The target is a short-chain dehydrogenase from Pseudomonas, or possibly one domain of it. Its binding site is a helical surface mixing hydrophobic and charged side chains, and the binder is a 123-residue nanobody. Every structure and binding outcome here comes from prediction, and nothing was measured.

Target sequence: MVPNLDSETLLANASQDLASVQALTVHLAFEVDGSHRDVALGICRILEGVQLMVDRMLDLYEVPEPE

Starting nanobody: QVQLQESGGGLVQAGGSLRLSCAASGQGFRVLAMGWFRQAPGKEREFVALIIWRGGVTYYADSVQGRFTISRDNAETTVYLQMNSLKPEDTAVYYCAAIASDLTVDGPAYLYWGQGTQVTVSS

Predicted starting complex, target first:
Amino acid sequence: MVPNLDSETLLANASQDLASVQALTVHLAFEVDGSHRDVALGICRILEGVQLMVDRMLDLYEVPEPE
Amino acid sequence: QVQLQESGGGLVQAGGSLRLSCAASGQGFRVLAMGWFRQAPGKEREFVALIIWRGGVTYYADSVQGRFTISRDNAETTVYLQMNSLKPEDTAVYYCAAIASDLTVDGPAYLYWGQGTQVTVSS
């Protein structure tokens, strides 16, 4: 039997970790050049996509929607 | 392409406040993050603050933590830097920076810099 996991809590934790990793990677992208910057920028794009997916799932838990 | 236009720099006495703005403009782009850097004469450019556009997560350099606040206006694609309790060592040219991509989901991201705005803090 799979343990009961609180999906909202797991997604919220993942969302926070993703935001933190995005900030670190963005900072790196600003500090490096050449091929290293290209890699950092590519990571930023991937993280944005994953962040969007996680945030969309979180919207399913009756979080108040901004106007 | 994305263009960045800073404004709000100037001369202020120590202990005072300034608010910098940076507007991003262009066709068909989405901002992923924006931030501020500064460069004093004879020194290397240093990180000041950044904001992740989605969700508004912020990070600050230790030297400005608690004194500076970065924020954004999503509708205007504009980032702000509220600078309080200014010190003479905050004197520098402040540069806006952005990471942005075109509106395609899989489009590449690029780094953009503004031209800079002078902030001078007198004792």

Numbering runs sequentially along each chain rather than following an antibody scheme. All substitutions were in the nanobody, and each variant was compared with the parent sequence, meaning the best design up to that point.

The first variant was V57I/L111M. In CDR2, V57 rested against the target's A19, while L111 in CDR3 lay against its F30 and R37. The pair was predicted to be neutral, so the parent stayed. M111 kept both partners, but I57 had no consistent contact. Elsewhere, the binder's S101 gained a hydrogen bond to target E48, its R30 was no longer near the like-charged target R45, and its I52 left target Q22, all without net benefit.

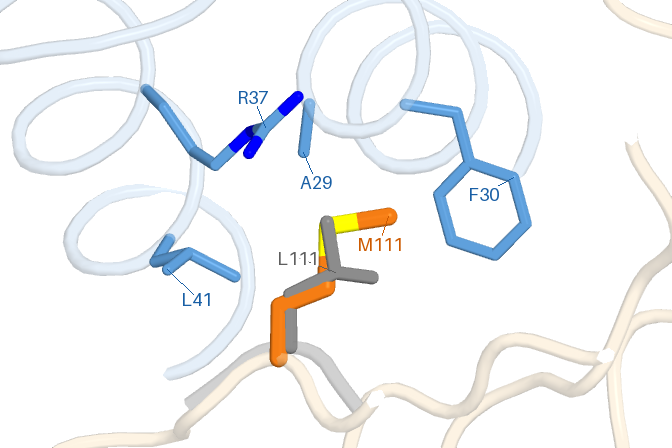
L111M beside target A29, F30, R37 and L41, with the old side chain in gray, the new one in orange and the target's residues in blue. The close-ups each come from a single predicted structure, whose polar contacts are dashed; the text follows the consensus of the predictions, so the two can differ.

I99A/L111Y changed two CDR3 residues that shared the target's F30, with I99 also reaching V26 and L41. Predicted affinity fell sharply, and the model could not place the binder reliably. Alanine may have left a hydrophobic gap, or tyrosine may have been too bulky, but the two effects could not be separated.

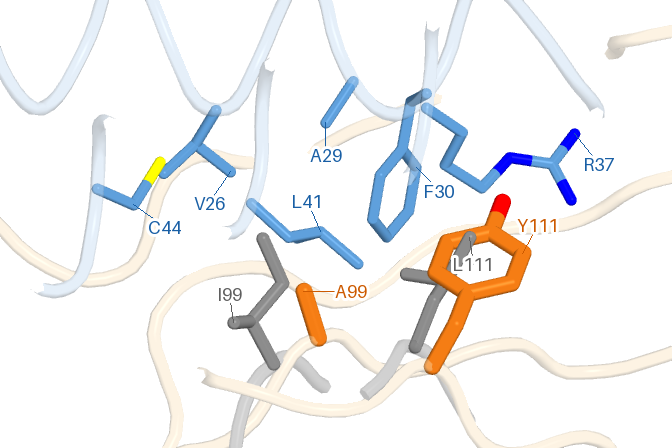
L111Y and I99A with target V26, A29, F30, R37, L41 and C44.

Y59S/A98R/I99L/Y110R again replaced I99. Of the others, Y59 in CDR2 had no lasting contact, while A98 and Y110 in CDR3 only grazed the target's F30 and L41, respectively. This variant was predicted to bind worse, and its placement was uncertain. Two arginines beside a hydrophobic patch could have been costly, as could the altered shape at 99.

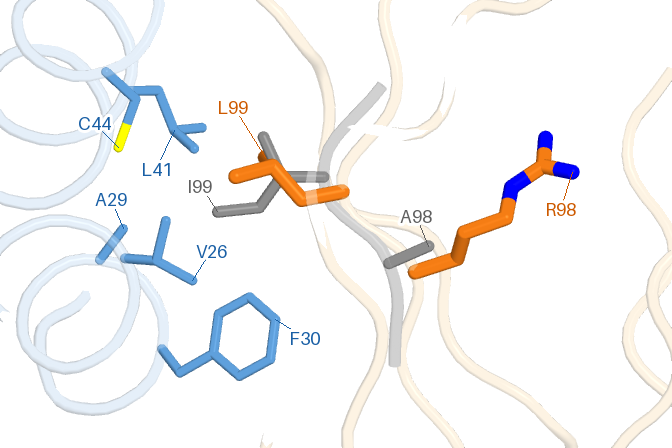
I99L and A98R with target V26, A29, F30, L41 and C44.

L111M was then tested alone, at the position lying against target F30 and R37. Predicted binding was essentially unchanged, and the parent was kept. Methionine held both contacts and added the target's A29, suggesting that either of these similarly sized hydrophobic residues could serve.

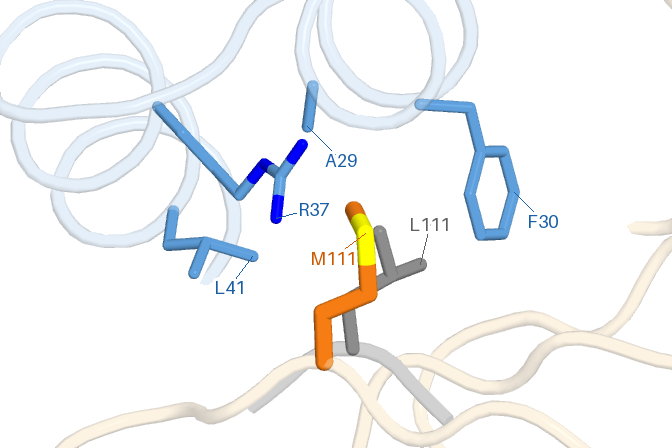
L111M with target A29, F30, R37 and L41.

L32I/L111M paired that substitution with one in CDR1, where L32 touched the target's C44 and E48. The modelled interface improved, and this became the parent sequence. I32 contacted target Q22 and E48, while M111 again covered A29, F30 and R37. Since L111M alone was neutral, L32I was the likely contributor, perhaps because branching closer to the backbone fitted better here. The shifts at binder S101, R30 and I52 seen in the neutral first variant recurred, so they could not by themselves explain the gain.

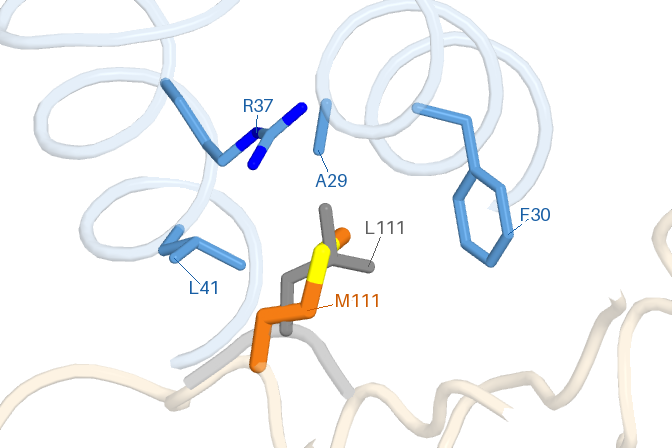
L111M and the surrounding target residues A29, F30, R37 and L41.

In R30F/I99L/D102N/G107P, R30 in CDR1 had formed a salt bridge with target E48, and I99 sat on the hydrophobic patch. In CDR3, D102 brushed target R45 and G107 made a backbone hydrogen bond to it. The set was predicted to be strongly deleterious, leaving no dependable binding geometry. Phenylalanine could not keep the salt bridge and proline may have distorted the loop, though I99L was again a suspect.

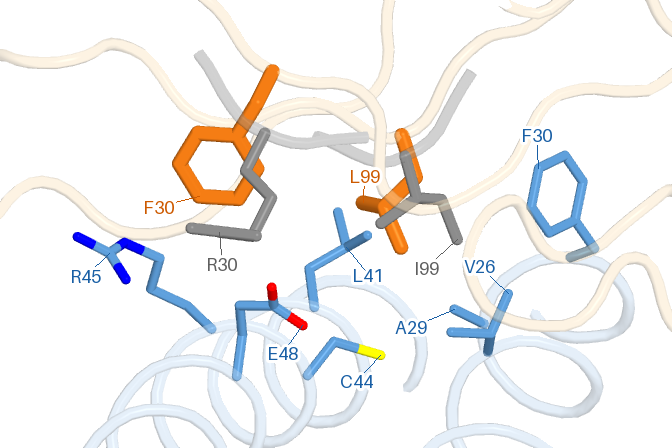
I99L and R30F with target V26, A29, F30, L41, C44, R45 and E48.

A33G/Y59Q/I99F/S101D altered I99 along with A33 in CDR1, which touched target V26, and Y59, which skimmed A23. S101 in CDR3 had leaned on target R45 and hydrogen-bonded to E48. The variant was predicted to bind much worse, and no convincing complex emerged. Crowding by phenylalanine and repulsion between aspartate and the target's E48 were both plausible, but neither was isolated.

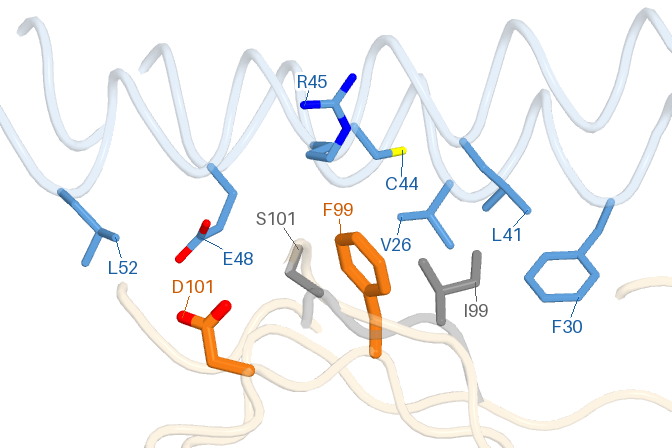
I99F and S101D with target V26, F30, L41, C44, R45, E48 and L52.

V105I/Y110F involved two CDR3 residues in marginal contact with the target's R45 and L41, respectively. Predicted affinity held about level, and neither was carried forward. I105 made no regular contact and F110 remained peripheral, which probably explained the tolerance. The binder's M111 picked up target L41 and its W113 reached F30, while its I32 lost Q22.

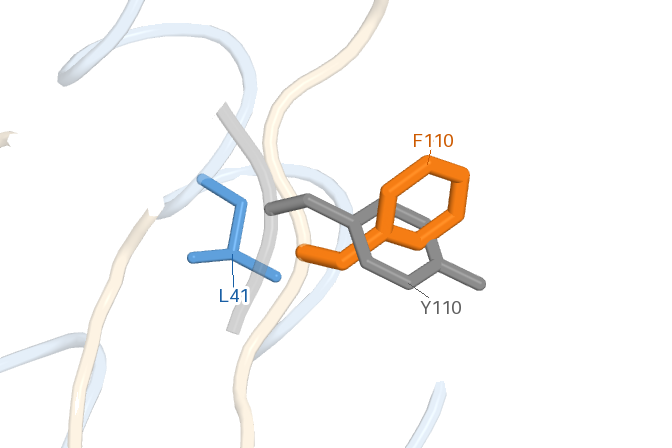
Y110F next to target L41.

I99L on its own changed only the branching of the side chain that met target V26, F30 and L41. It was predicted to impair binding severely, and the binder no longer had a well-defined position. Leucine matches isoleucine in size and is similarly hydrophobic, so the site appeared to need isoleucine's particular shape or its influence on the backbone. That would fit the poor results of every variant with alanine, leucine or phenylalanine here.

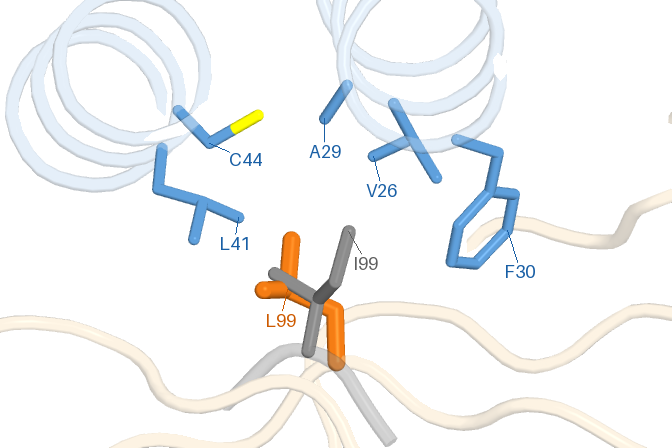
I99L with target V26, A29, F30, L41 and C44.

R30K/A109G replaced the arginine bridging to target E48 and a CDR3 alanine lightly touching target L41 and R45. The modelled interface deteriorated. K30 made only glancing contact with E48, the binder's I32 lost that residue too, and G109 just brushed L41. A new salt bridge from binder D106 to target R45 did not compensate. Lysine may have lacked arginine's reach, or glycine may have loosened the loop.

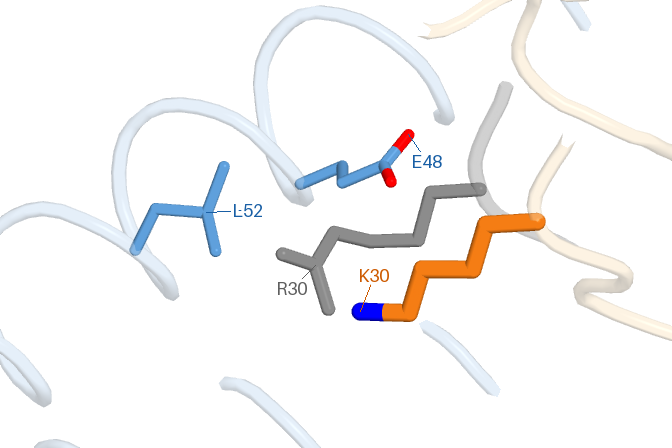
R30K with target E48 and L52.

M34D/M111E put acids at M34 in CDR1, which grazed target F30, and at M111, which covered A29, F30 and R37. Predicted affinity fell. E111 formed a salt bridge with target R37 and touched F30 and L41, whereas D34 had no stable contact. Binder D106 also paired with target R45, but S101 lost its hydrogen bond. Position 34 usually points into a nanobody's core, so burying a charge there, or placing one against target F30, may have outweighed the new ion pairs.

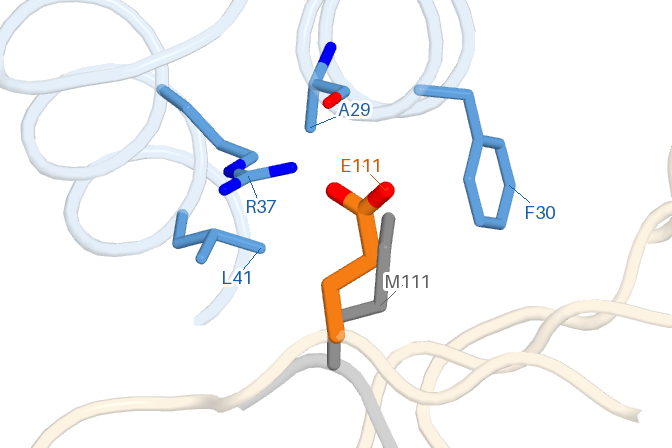
M111E with target A29, F30, R37 and L41.

S101M replaced the serine that lay against target R45 and hydrogen-bonded to E48. It was predicted to improve binding and joined the parent sequence. Methionine gave up the hydrogen bond and rested along both residues. Arginine and glutamate have nonpolar stems beneath their charged tips, and covering these was probably worth more than one polar bond.

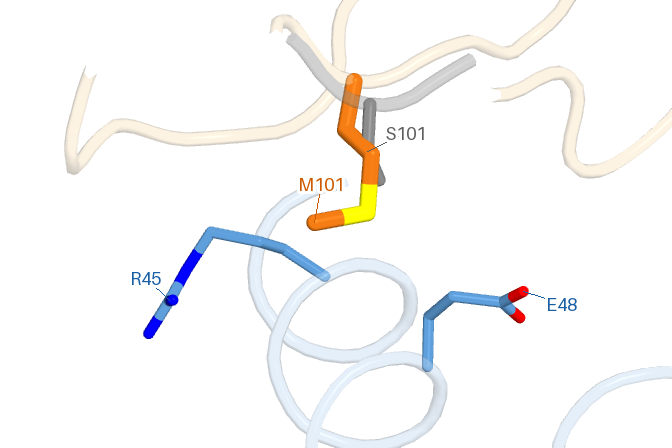
S101M with target R45 and E48.

Next came I52T/V105G/P108A/A109V. In CDR2, I52 touched the target's A23 and V26. In CDR3, V105 had no persistent partner, P108 skimmed target R45 and A109 contacted L41. The variant was predicted to bind better, and all four substitutions were carried forward. V109 spanned target L41, C44 and R45, T52 kept only A23, and G105 and A108 stayed peripheral. The binder's R54 traded a hydrogen bond to target S15 for contact with A19 and a salt bridge to E48, and its F47 reached E31. Fuller packing by valine was an attractive explanation, but no single substitution could be credited.

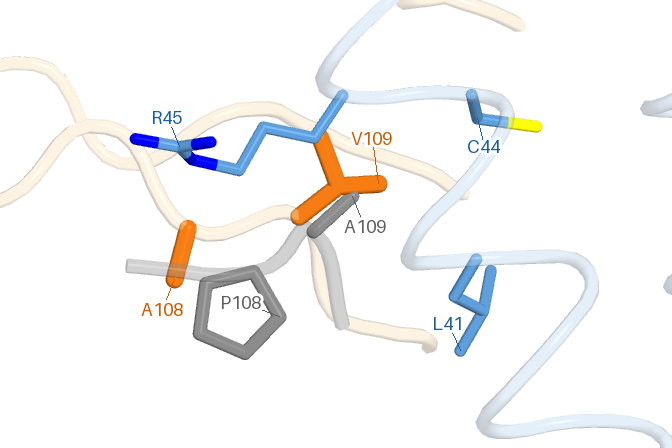
A109V and P108A with target L41, C44 and R45.

D106P changed a CDR3 residue that hydrogen-bonded to target R45 through its backbone. It was predicted to be neutral and was not retained. Proline preserved the bond, consistent with an interaction through the carbonyl that did not need the acidic side chain.

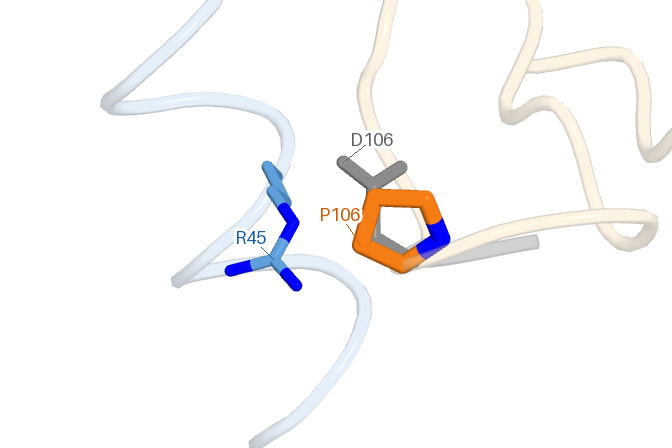
D106P beside target R45.

R30D/I32P/Y59F/M111L touched all three CDRs. By then R30 lay against target E48 and L52, I32 against Q22 and E48, Y59 against A23 and H27, and M111 against F30 and R37. Predicted affinity dropped steeply. D30 sat near the like-charged E48, P32 lost Q22, and F59 shifted to L24. The binder's framework F47 also lost target F30 and E31, and its L50 lost V26. L111 kept its partners and leucine had served there before, so charge repulsion or a proline-distorted CDR1 seemed likelier causes.

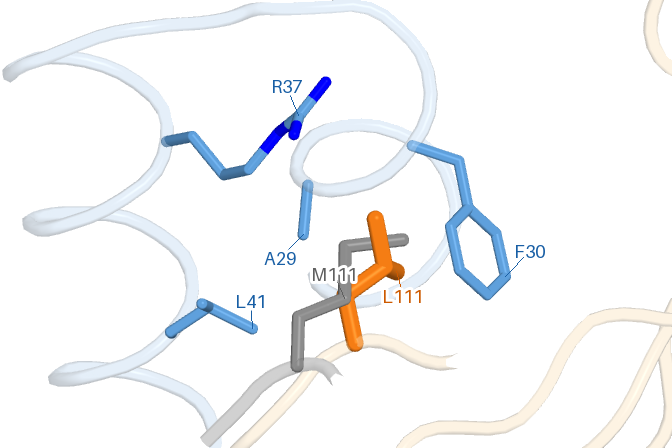
M111L with target A29, F30, R37 and L41.

A33N/G35Y/Y59Q/G107Q involved A33 against target V26, G35 at the edge of F30, Y59 against A23 and H27, and G107 with its backbone bond to R45. It was predicted to impair binding greatly, with no trustworthy docking arrangement. Three very small residues had been enlarged, so crowding was plausible, although there were no reliable contacts to confirm it.

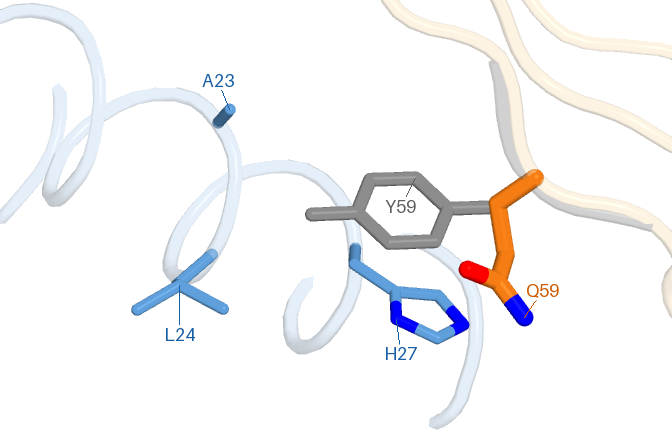
Y59Q with target A23, L24 and H27, the variant overlaid on the earlier design's pose.

I32P/R54I replaced I32, which touched target Q22 and E48, and R54 in CDR2, which contacted A19 and Q51 and formed salt bridges with E48 and D55. The modelled interface deteriorated badly. I54 touched Q51 and L52 but made no ion pairs, and P32 kept only E48. Binder F47 again lost target F30 and E31, and V109 lost C44. Removing the salt bridges probably hurt, but both variants containing P32 fared poorly, so the proline may have contributed.

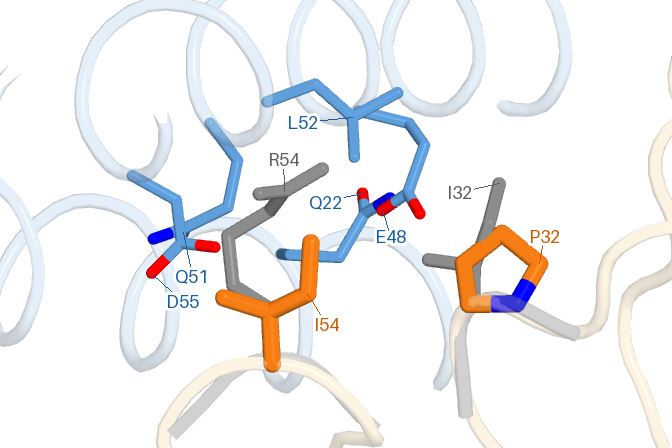
R54I and I32P with target Q22, E48, Q51, L52 and D55, the old binder overlaid on the new pose.

The best design overall carried L32I/I52T/S101M/V105G/P108A/A109V/M111 in place of the starting residues, the last of these from L111M. It was predicted to bind far better than the starting nanobody, and its interface was modelled with confidence.

Final sequence: QVQLQESGGGLVQAGGSLRLSCAASGQGFRVIAMGWFRQAPGKEREFVALITWRGGVTYYADSVQGRFTISRDNAETTVYLQMNSLKPEDTAVYYCAAIAMDLTGDGAVYMYWGQGTQVTVSS

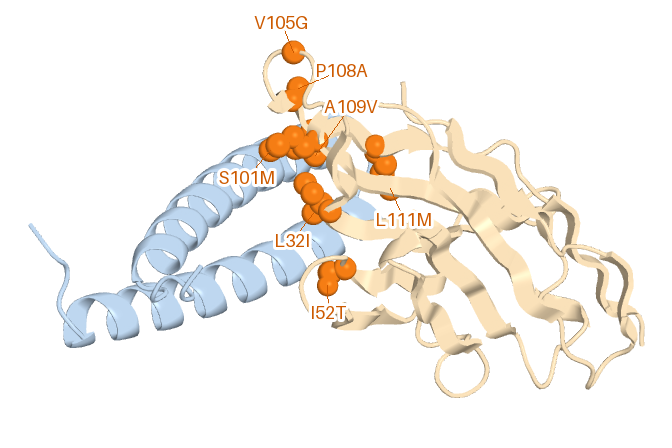
The whole final complex, with the target in pale blue, the binder in pale orange and the side chains that differ from the start as orange spheres.

For this target, the predictions favor hydrophobic cover over its V26, F30 and L41. The binder's I99 was central and did not tolerate even leucine. It was surrounded by A33, F37, F47, L50 and A97, with either leucine or methionine at 111. Around the target's R45 and E48, the models favor nonpolar side chains on the binder: methionine at 101, isoleucine at 32 and, less certainly, valine at 109. Backbone hydrogen bonds from binder positions 106 and 107 held target R45, while the best design kept arginines at 30 and 54 facing the acidic E48 and D55 region.

The predictions argue most clearly against replacing I99. On the weaker evidence of combined substitutions, they also disfavor acids near the target's E48, charges at binder positions 34 and 111, proline at 32, and larger residues at 33, 35 and 107.